The starting design was a 63-residue helical minibinder against a bacterial DUF4253 domain-containing protein.

Target sequence: MGADSSFRVVIDPNVVFEGLTKQGGAAGLVIDAPIQSRALEMEDIKSILSEQLDKSVRDYSTRDFGRDKYFDAVSVIVSEELARSQLEKIRKVLPAGALAFIGTTRNLSNEEVNGHELVVILSKDKFDILRAAASDGINYDLTTEKIIEKLKAWDRDLELDIWQAESDTIQMKVQSLPGDLQAFGEEIYEFCPDIVDQGSGDVEDILEYLKSEKAIYLWWD

Starting binder sequence: MTEEEKIREAELETAIPRLAKKLAGIEANLPYLSEKKQRKPRMMHALLKIVYDKKKAELAELR

In silico complex, binder last:
Amino acid sequence: MGADSSFRVVIDPNVVFEGLTKQGGAAGLVIDAPIQSRALEMEDIKSILSEQLDKSVRDYSTRDFGRDKYFDAVSVIVSEELARSQLEKIRKVLPAGALAFIGTTRNLSNEEVNGHELVVILSKDKFDILRAAASDGINYDLTTEKIIEKLKAWDRDLELDIWQAESDTIQMKVQSLPGDLQAFGEEIYEFCPDIVDQGSGDVEDILEYLKSEKAIYLWWD
Amino acid sequence: MTEEEKIREAELETAIPRLAKKLAGIEANLPYLSEKKQRKPRMMHALLKIVYDKKKAELAELR
């Protein structure tokens, strides 16, 4: 029975496939297709997280400032030490249409939770990570969408990996460095003054971090 | 040692004490901050510590 179908046709539950039709055209040519298209559901994500991490799956919340969710999202609490490696592990098995990032645990009202949120949202747009986290710089009139606009511009040349986001903080890796580091340092300082004025004290330190780690850390007070 | 290596050594000898001073300044201020307010200075400290440790290792390799 089905050894043939379980050998080659058993595809990761993540595979998306057009619905069956008994009719016409190309659908008629794909007789007894072993793969059925179905919408990616949050239940599929919960199963992946539970199986991969062996931890309780919980609702994701941006209750830091009382904000509502922008997306249906779930999370698992992971240890600080393992957060990055477990994020990488999950990202390798997530289907298209789901994105994972590290959130924060200090917005969890009434509960002390040791660790970080590993968050999964249903989206194909990596900038939806910032919408889910409701990231902004209110004191600088930077809405979430204004931040996204700036990061889209950077993304064209740097290829951003937004791996951590919360209400006022974003951490990213880049695949490429800017061609003109001094000009980019001026741009970072104008866009995010707090990481210099309240942080390092010198934009050169931010640029050295960028060169060394291919990483950008932004925050607004 | 090449001329390029001598120039790099001098750059590292300037940068390392500057970073050490910034790290120490953050450390000295942390006890006066609430836990919530410590988050961002702790992240900046981690960032600068990585750069500092890499420069120290590079200087040791040159010598």

All structures and changes in binding were computed, not measured.

The binder's second helix lay across the target. At one end, Arg39 and Lys40 formed salt bridges with a group of acidic target residues, Glu166, Asp168 and Asp221. Further along, Met43, Met44, Leu47, Leu48, Ile50 and Val51 covered a surface that included the target's Ser200, Ile206, Tyr209, Tyr217 and Trp219. From the first helix, Arg18 paired with the target's Asp205. This design served as the first lead.

## Variant 1: M44N

The binder's Met44 lay against the target's Gly199, Ser200, Tyr217 and Trp219. Where M44N was made, predicted affinity fell. Asparagine touched Gly199 and hydrogen-bonded to its backbone, but lost the other partners. A short amide probably could not replace methionine's long, nonpolar reach to the aromatic rings, and Met44 stayed.

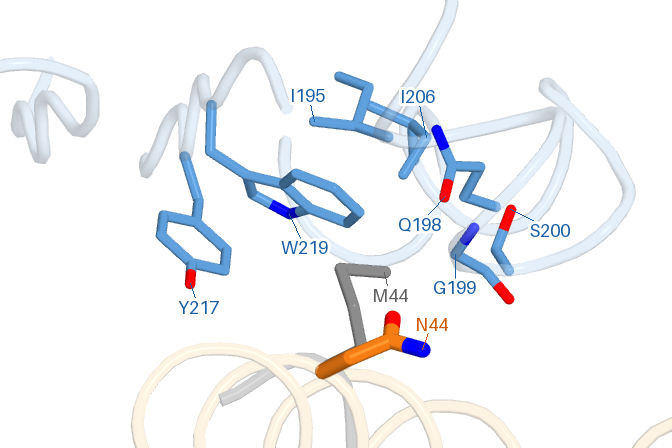
M44N, with the old side chain gray, the new one orange, and target residues including Gly199, Tyr217 and Trp219 blue. Throughout, dashed lines are the polar contacts of just the one model drawn; a bond that most other predictions lack is treated as absent in the text.

## Variant 2: V51E

Val51, on the second helix, rested on the target's Glu208 and Tyr209. With V51E in place, the target was predicted to be engaged far more weakly than by the current lead. No reliable bound arrangement emerged. Putting a carboxylate at a nonpolar contact, next to acidic Glu208, was the likely cost.

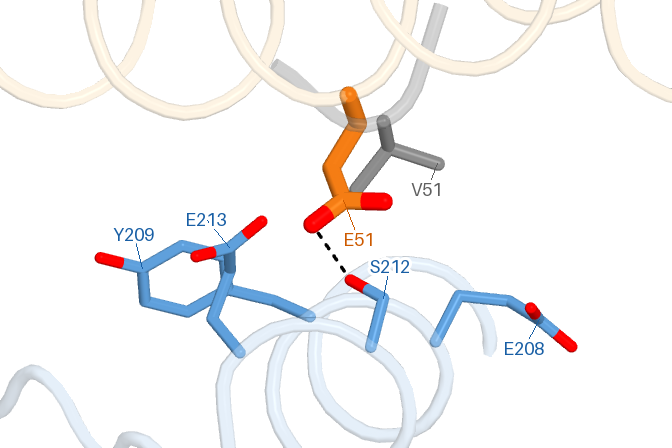
V51E beside the target's Glu208, Tyr209, Ser212 and Glu213.

## Variant 3: L48P

The binder's Leu48 touched the target's Ser200 and Asp205. If L48P was made, binding was expected to be much poorer. The variant could not be placed on the target with confidence. Proline lacks the backbone NH that a helix uses for hydrogen bonding, so it may have distorted the second helix as well as removing leucine's packing.

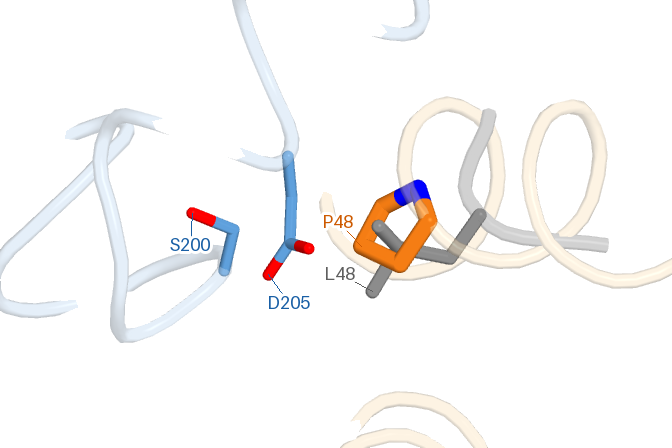
L48P, laid onto the earlier design's pose, near the target's Ser200 and Asp205.

## Variant 4: K55Y

Lys55, late in the second helix, only grazed the target's Glu208. According to the prediction, the K55Y variant bound far better than the current lead, which it replaced. Tyrosine hydrogen-bonded to Glu208 and lay against both that residue and Ser212, plausibly extending the interface with its broad ring.

Elsewhere, the binder's Arg39, Met44 and Val51 gained contact with the target's Arg106, Ile206 and Ser212, respectively. Met44 drew away from Gly199 and Trp219, and Leu48 from Ser200.

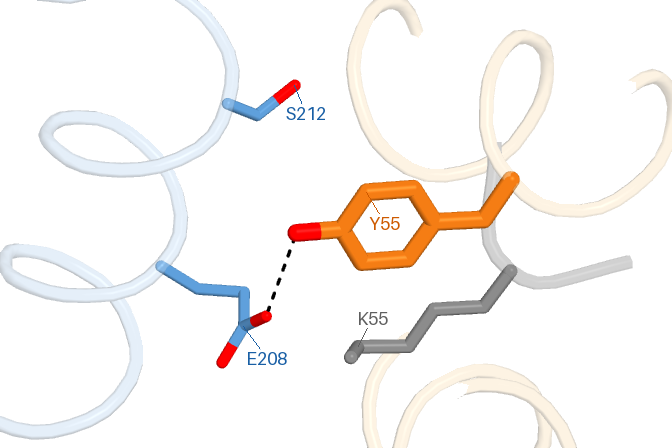
K55Y with the target's Glu208 and Ser212.

## Variant 5: K22S

Lys22, on the first helix, formed a salt bridge with the target's Asp205 and a hydrogen bond to the backbone of Ser200. With K22S added, the model suggested that the binder might well hold the target far more avidly. This variant, carrying both K55Y and K22S, became the current lead.

Serine kept the backbone bond, nestled against Ser200 and hydrogen-bonded to Asp205. The binder's Ala15, Arg18 and Leu19 gained contact with the target's Glu208, Asp202 and Asp205, respectively, while Lys54 lost a hydrogen bond to the backbone of Ser212. The smaller side chain probably let the first helix settle closer, outweighing the lost salt bridge.

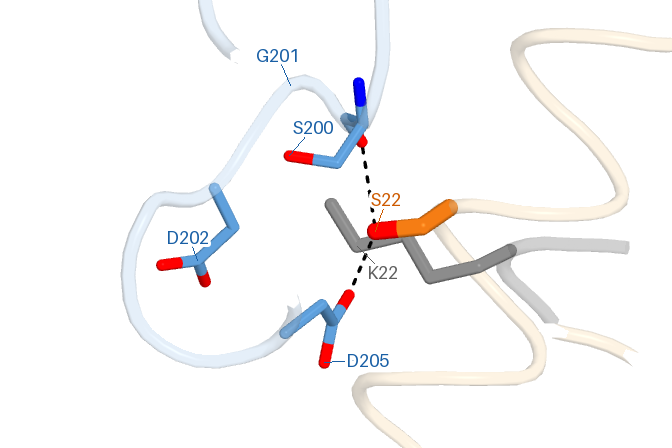
K22S with the target's Ser200, Gly201, Asp202 and Asp205.

## Variant 6: V51R

The binder's Val51 now touched the target's Glu208, Tyr209 and Ser212. What V51R did was sharply reduce predicted binding. Arginine formed a hydrogen bond to Ser212 and a salt bridge with Glu213, but left Glu208 and Tyr209. The first-helix contacts of Ala15 and Leu19 disappeared, and the binder's Lys37 replaced Lys40 as the partner of Asp221. The new polar bonds apparently could not make up for valine's compact fit.

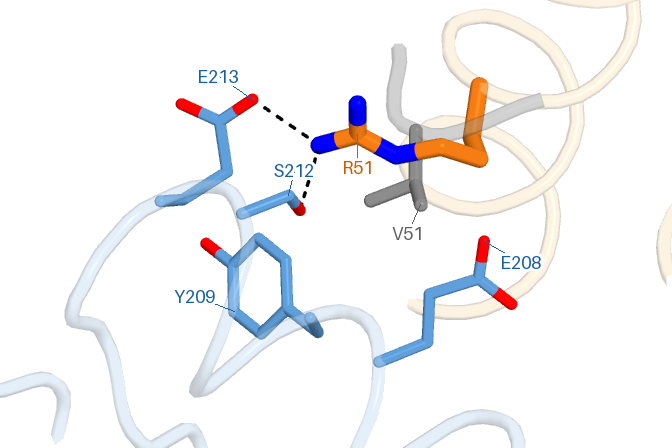
V51R among the target's Glu208, Tyr209, Ser212 and Glu213.

## Variant 7: K54F

The binder's Lys54 made a salt bridge with the target's Glu213. Where K54F was made, predicted affinity was preserved. Phenylalanine merely brushed Ser212, suggesting that the salt bridge had contributed little. A tie did not displace the current lead, so the swap was set aside.

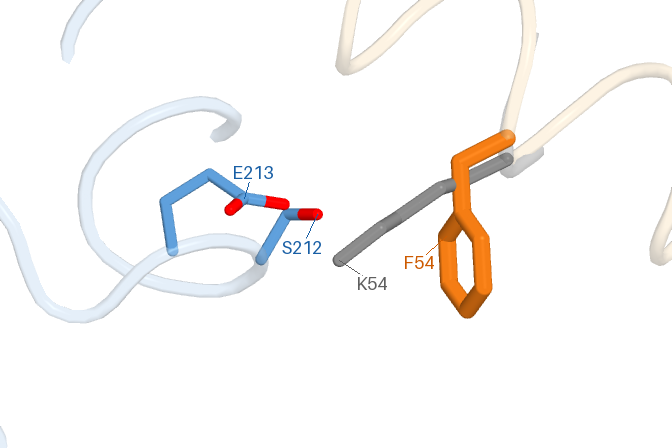
K54F near the target's Ser212 and Glu213.

## Variant 8: Y55H

The binder's Tyr55 hydrogen-bonded to the target's Glu208 and also touched Ser212. With Y55H in place, the modelled binder engaged the target about as well as the current lead did. Histidine lost Ser212 but kept the bond and packing with Glu208, so a smaller polar ring seemed sufficient.

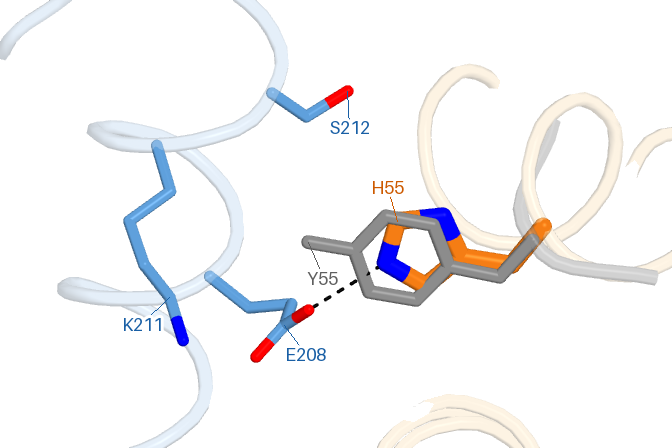
Y55H with the target's Glu208, Lys211 and Ser212.

## Variant 9: V51D

This swap replaced the binder's valine against the target's Glu208, Tyr209 and Ser212 with aspartate. If V51D was made, computed binding was likely to be far poorer. The model found no dependable placement. Because aspartate is close to valine in size, its charge and polarity were more likely causes than bulk.

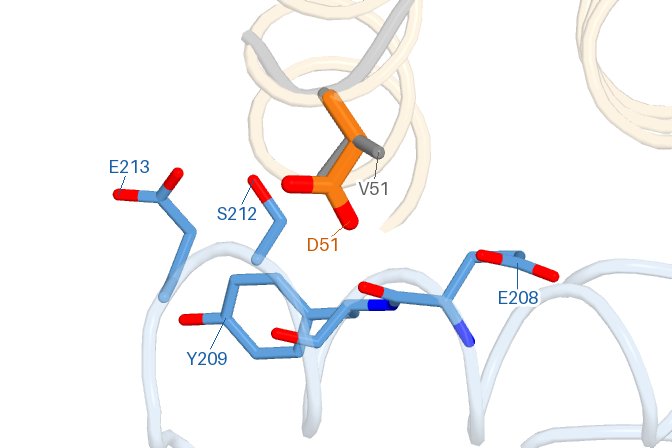
V51D, laid onto the earlier design's pose, near the target's Glu208, Tyr209, Ser212 and Glu213.

## Variant 10: R39H

The binder's Arg39 paired with the target's Glu166 but also sat near the positively charged Arg106. According to the prediction, the R39H variant bound much like the current lead. Histidine leaned on Arg106, and the binder's Lys40 lost its bridge to Asp221. Relief from repulsion may have offset the lost attractions.

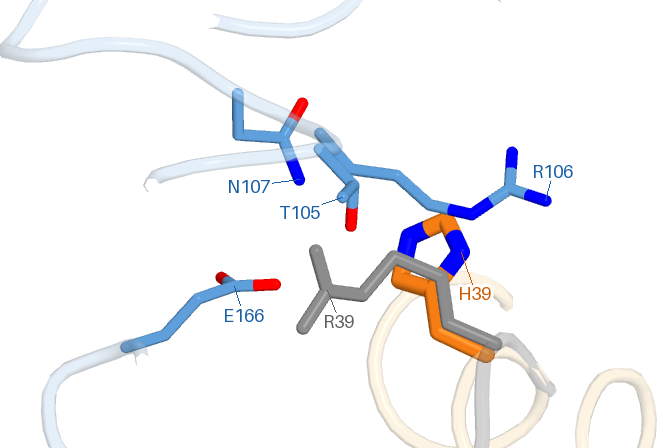
R39H with the target's Thr105, Arg106, Asn107 and Glu166.

## Variant 11: M43T

Met43, on the second helix, rested against the target's Tyr217. With M43T, the binder was expected to hold the target about as before. Threonine still reached Tyr217, which suggested that this contact did not require methionine's length.

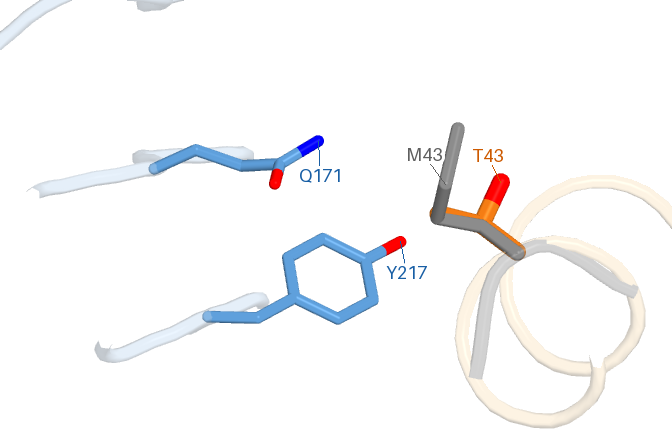
M43T beside the target's Gln171 and Tyr217.

## Variant 12: L48E

In the current lead, Leu48 lay on the target's Ser200 and Asp205. The predicted effect of L48E was a large loss of binding. There was no trustworthy complex to inspect, but glutamate would probably be repelled by Asp205. Since glutamate suits helices, this result and L48P together implied that leucine offered more than helix stability.

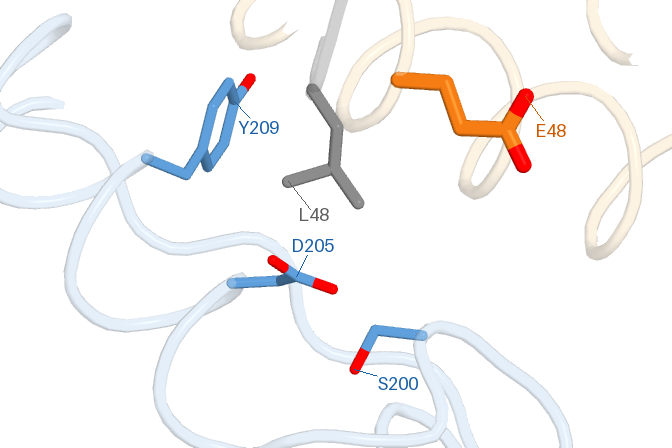
L48E near the target's Ser200, Asp205 and Tyr209.

## Variant 13: L47Y

The binder's Leu47 contacted the target's Tyr209 and Tyr217. Where L47Y was made, computed affinity held roughly steady. Tyrosine kept both partners and added packing and a hydrogen bond with Gln171. That bond may simply have replaced one with water, leaving little net gain.

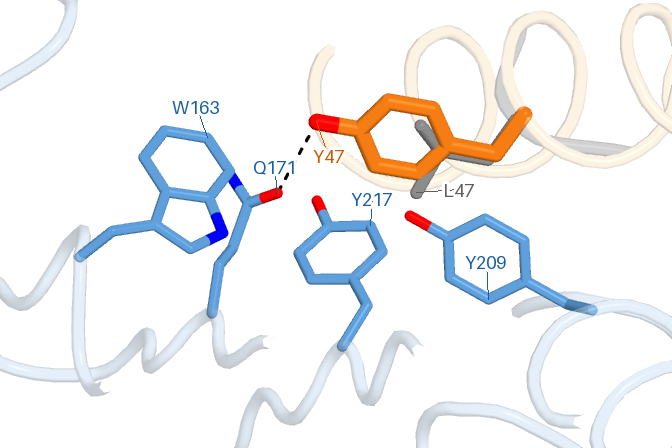
L47Y among the target's Trp163, Gln171, Tyr209 and Tyr217.

## Variant 14: I50V

The binder's Ile50 made only glancing contact with the target's Glu213. With I50V in place, predicted engagement of the target about matched that of the current lead. Valine touched Glu213 just as lightly, so the missing carbon had probably done little.

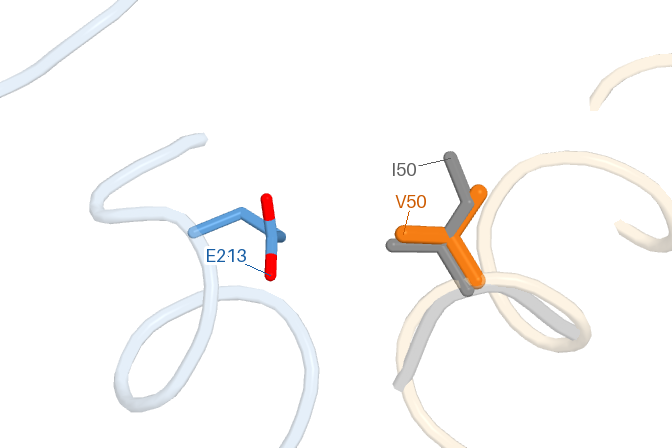
I50V beside the target's Glu213.

## Variant 15: L47N

Leu47, still present in the current lead, lay against the target's Tyr209 and Tyr217. If L47N was made, binding was expected to be comparable. Asparagine gave up Tyr217 but stayed against Tyr209 and hydrogen-bonded to it, perhaps compensating for the lost packing.

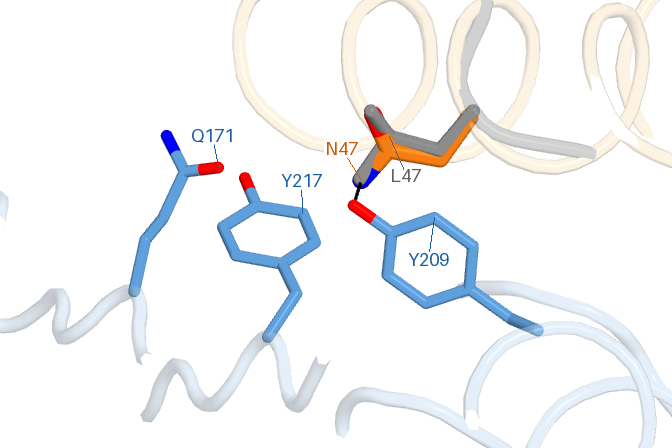
L47N with the target's Gln171, Tyr209 and Tyr217.

## Variant 16: Y55R

The binder's Tyr55 spanned the target's Glu208 and Ser212. According to the prediction, the Y55R variant bound about as well as the current lead. Arginine formed a salt bridge with Glu208 and touched Ser212, apparently filling tyrosine's role. Elsewhere, the binder's Arg39 gained a hydrogen bond to the target's Thr105, while Ala15 lost contact with Glu208 and Met44 with Ser200.

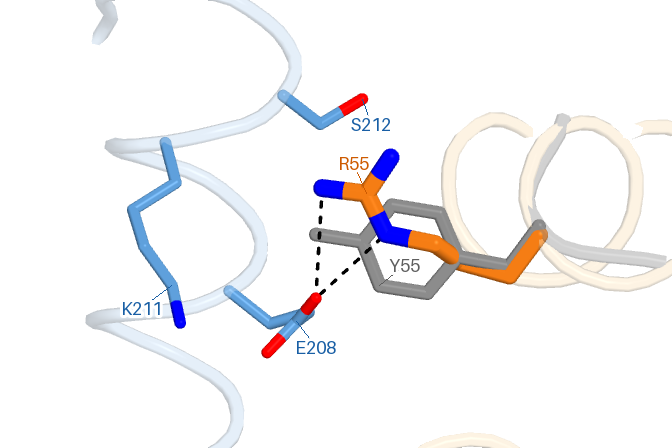
Y55R with the target's Glu208, Lys211 and Ser212.

## Variant 17: I50N

Ile50, on the second helix, sat just within reach of the target's Glu213. With I50N, the binder was predicted to hold the target much as before. Asparagine also scarcely met Glu213, consistent with a peripheral position where polarity mattered little.

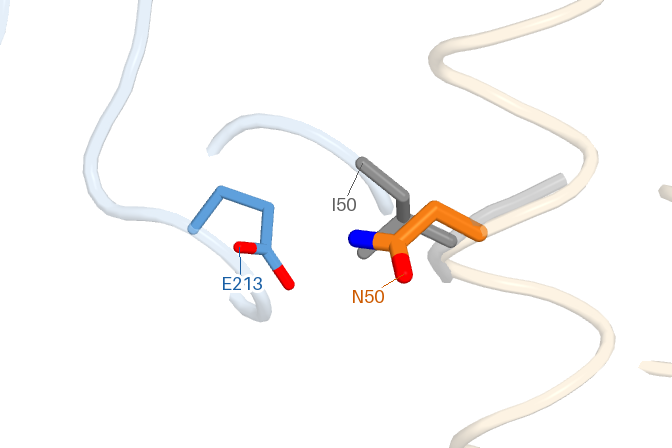
I50N beside the target's Glu213.

## The final design and the target's preferences

The best design carried K22S and K55Y. It was predicted to bind far better than the starting design, and its interface was modelled with confidence.

Final binder sequence: MTEEEKIREAELETAIPRLAKSLAGIEANLPYLSEKKQRKPRMMHALLKIVYDKYKAELAELR

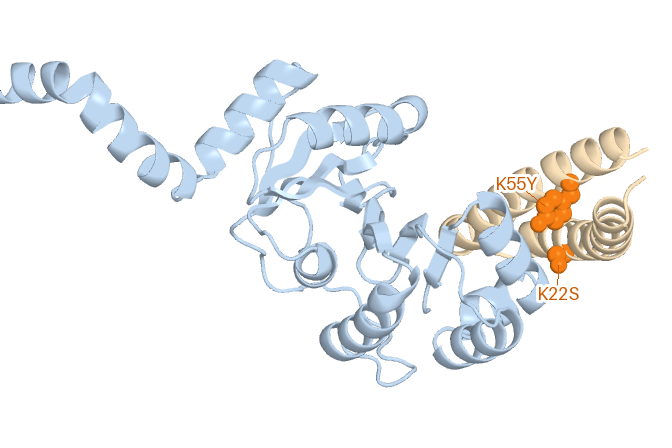
The final complex, with the target pale blue, the binder pale orange, and the changed side chains, Ser22 and Tyr55, as orange spheres.

The predictions favored a nonpolar center on the binder's second helix: a long Met44 reaching the target's Ile206, Tyr217 and Trp219, Leu48 over Ser200 and Asp205, and a compact Val51 against Glu208 and Tyr209. At binder position 55, they favored a side chain that both packed on the target and bonded to Glu208, with tyrosine, histidine and arginine scoring alike. At position 22, a small hydrogen-bonding serine was preferred to lysine, probably because it brought more of the first helix onto the target.

Binder positions 39, 43, 47, 50 and 54 tolerated the swaps tried without predicted gain. The predictions argued against a short amide at 44, proline or glutamate at 48, and charge of either sign at 51. Although this face of the target was rich in acidic residues, close fit appeared to count for more than an extra salt bridge.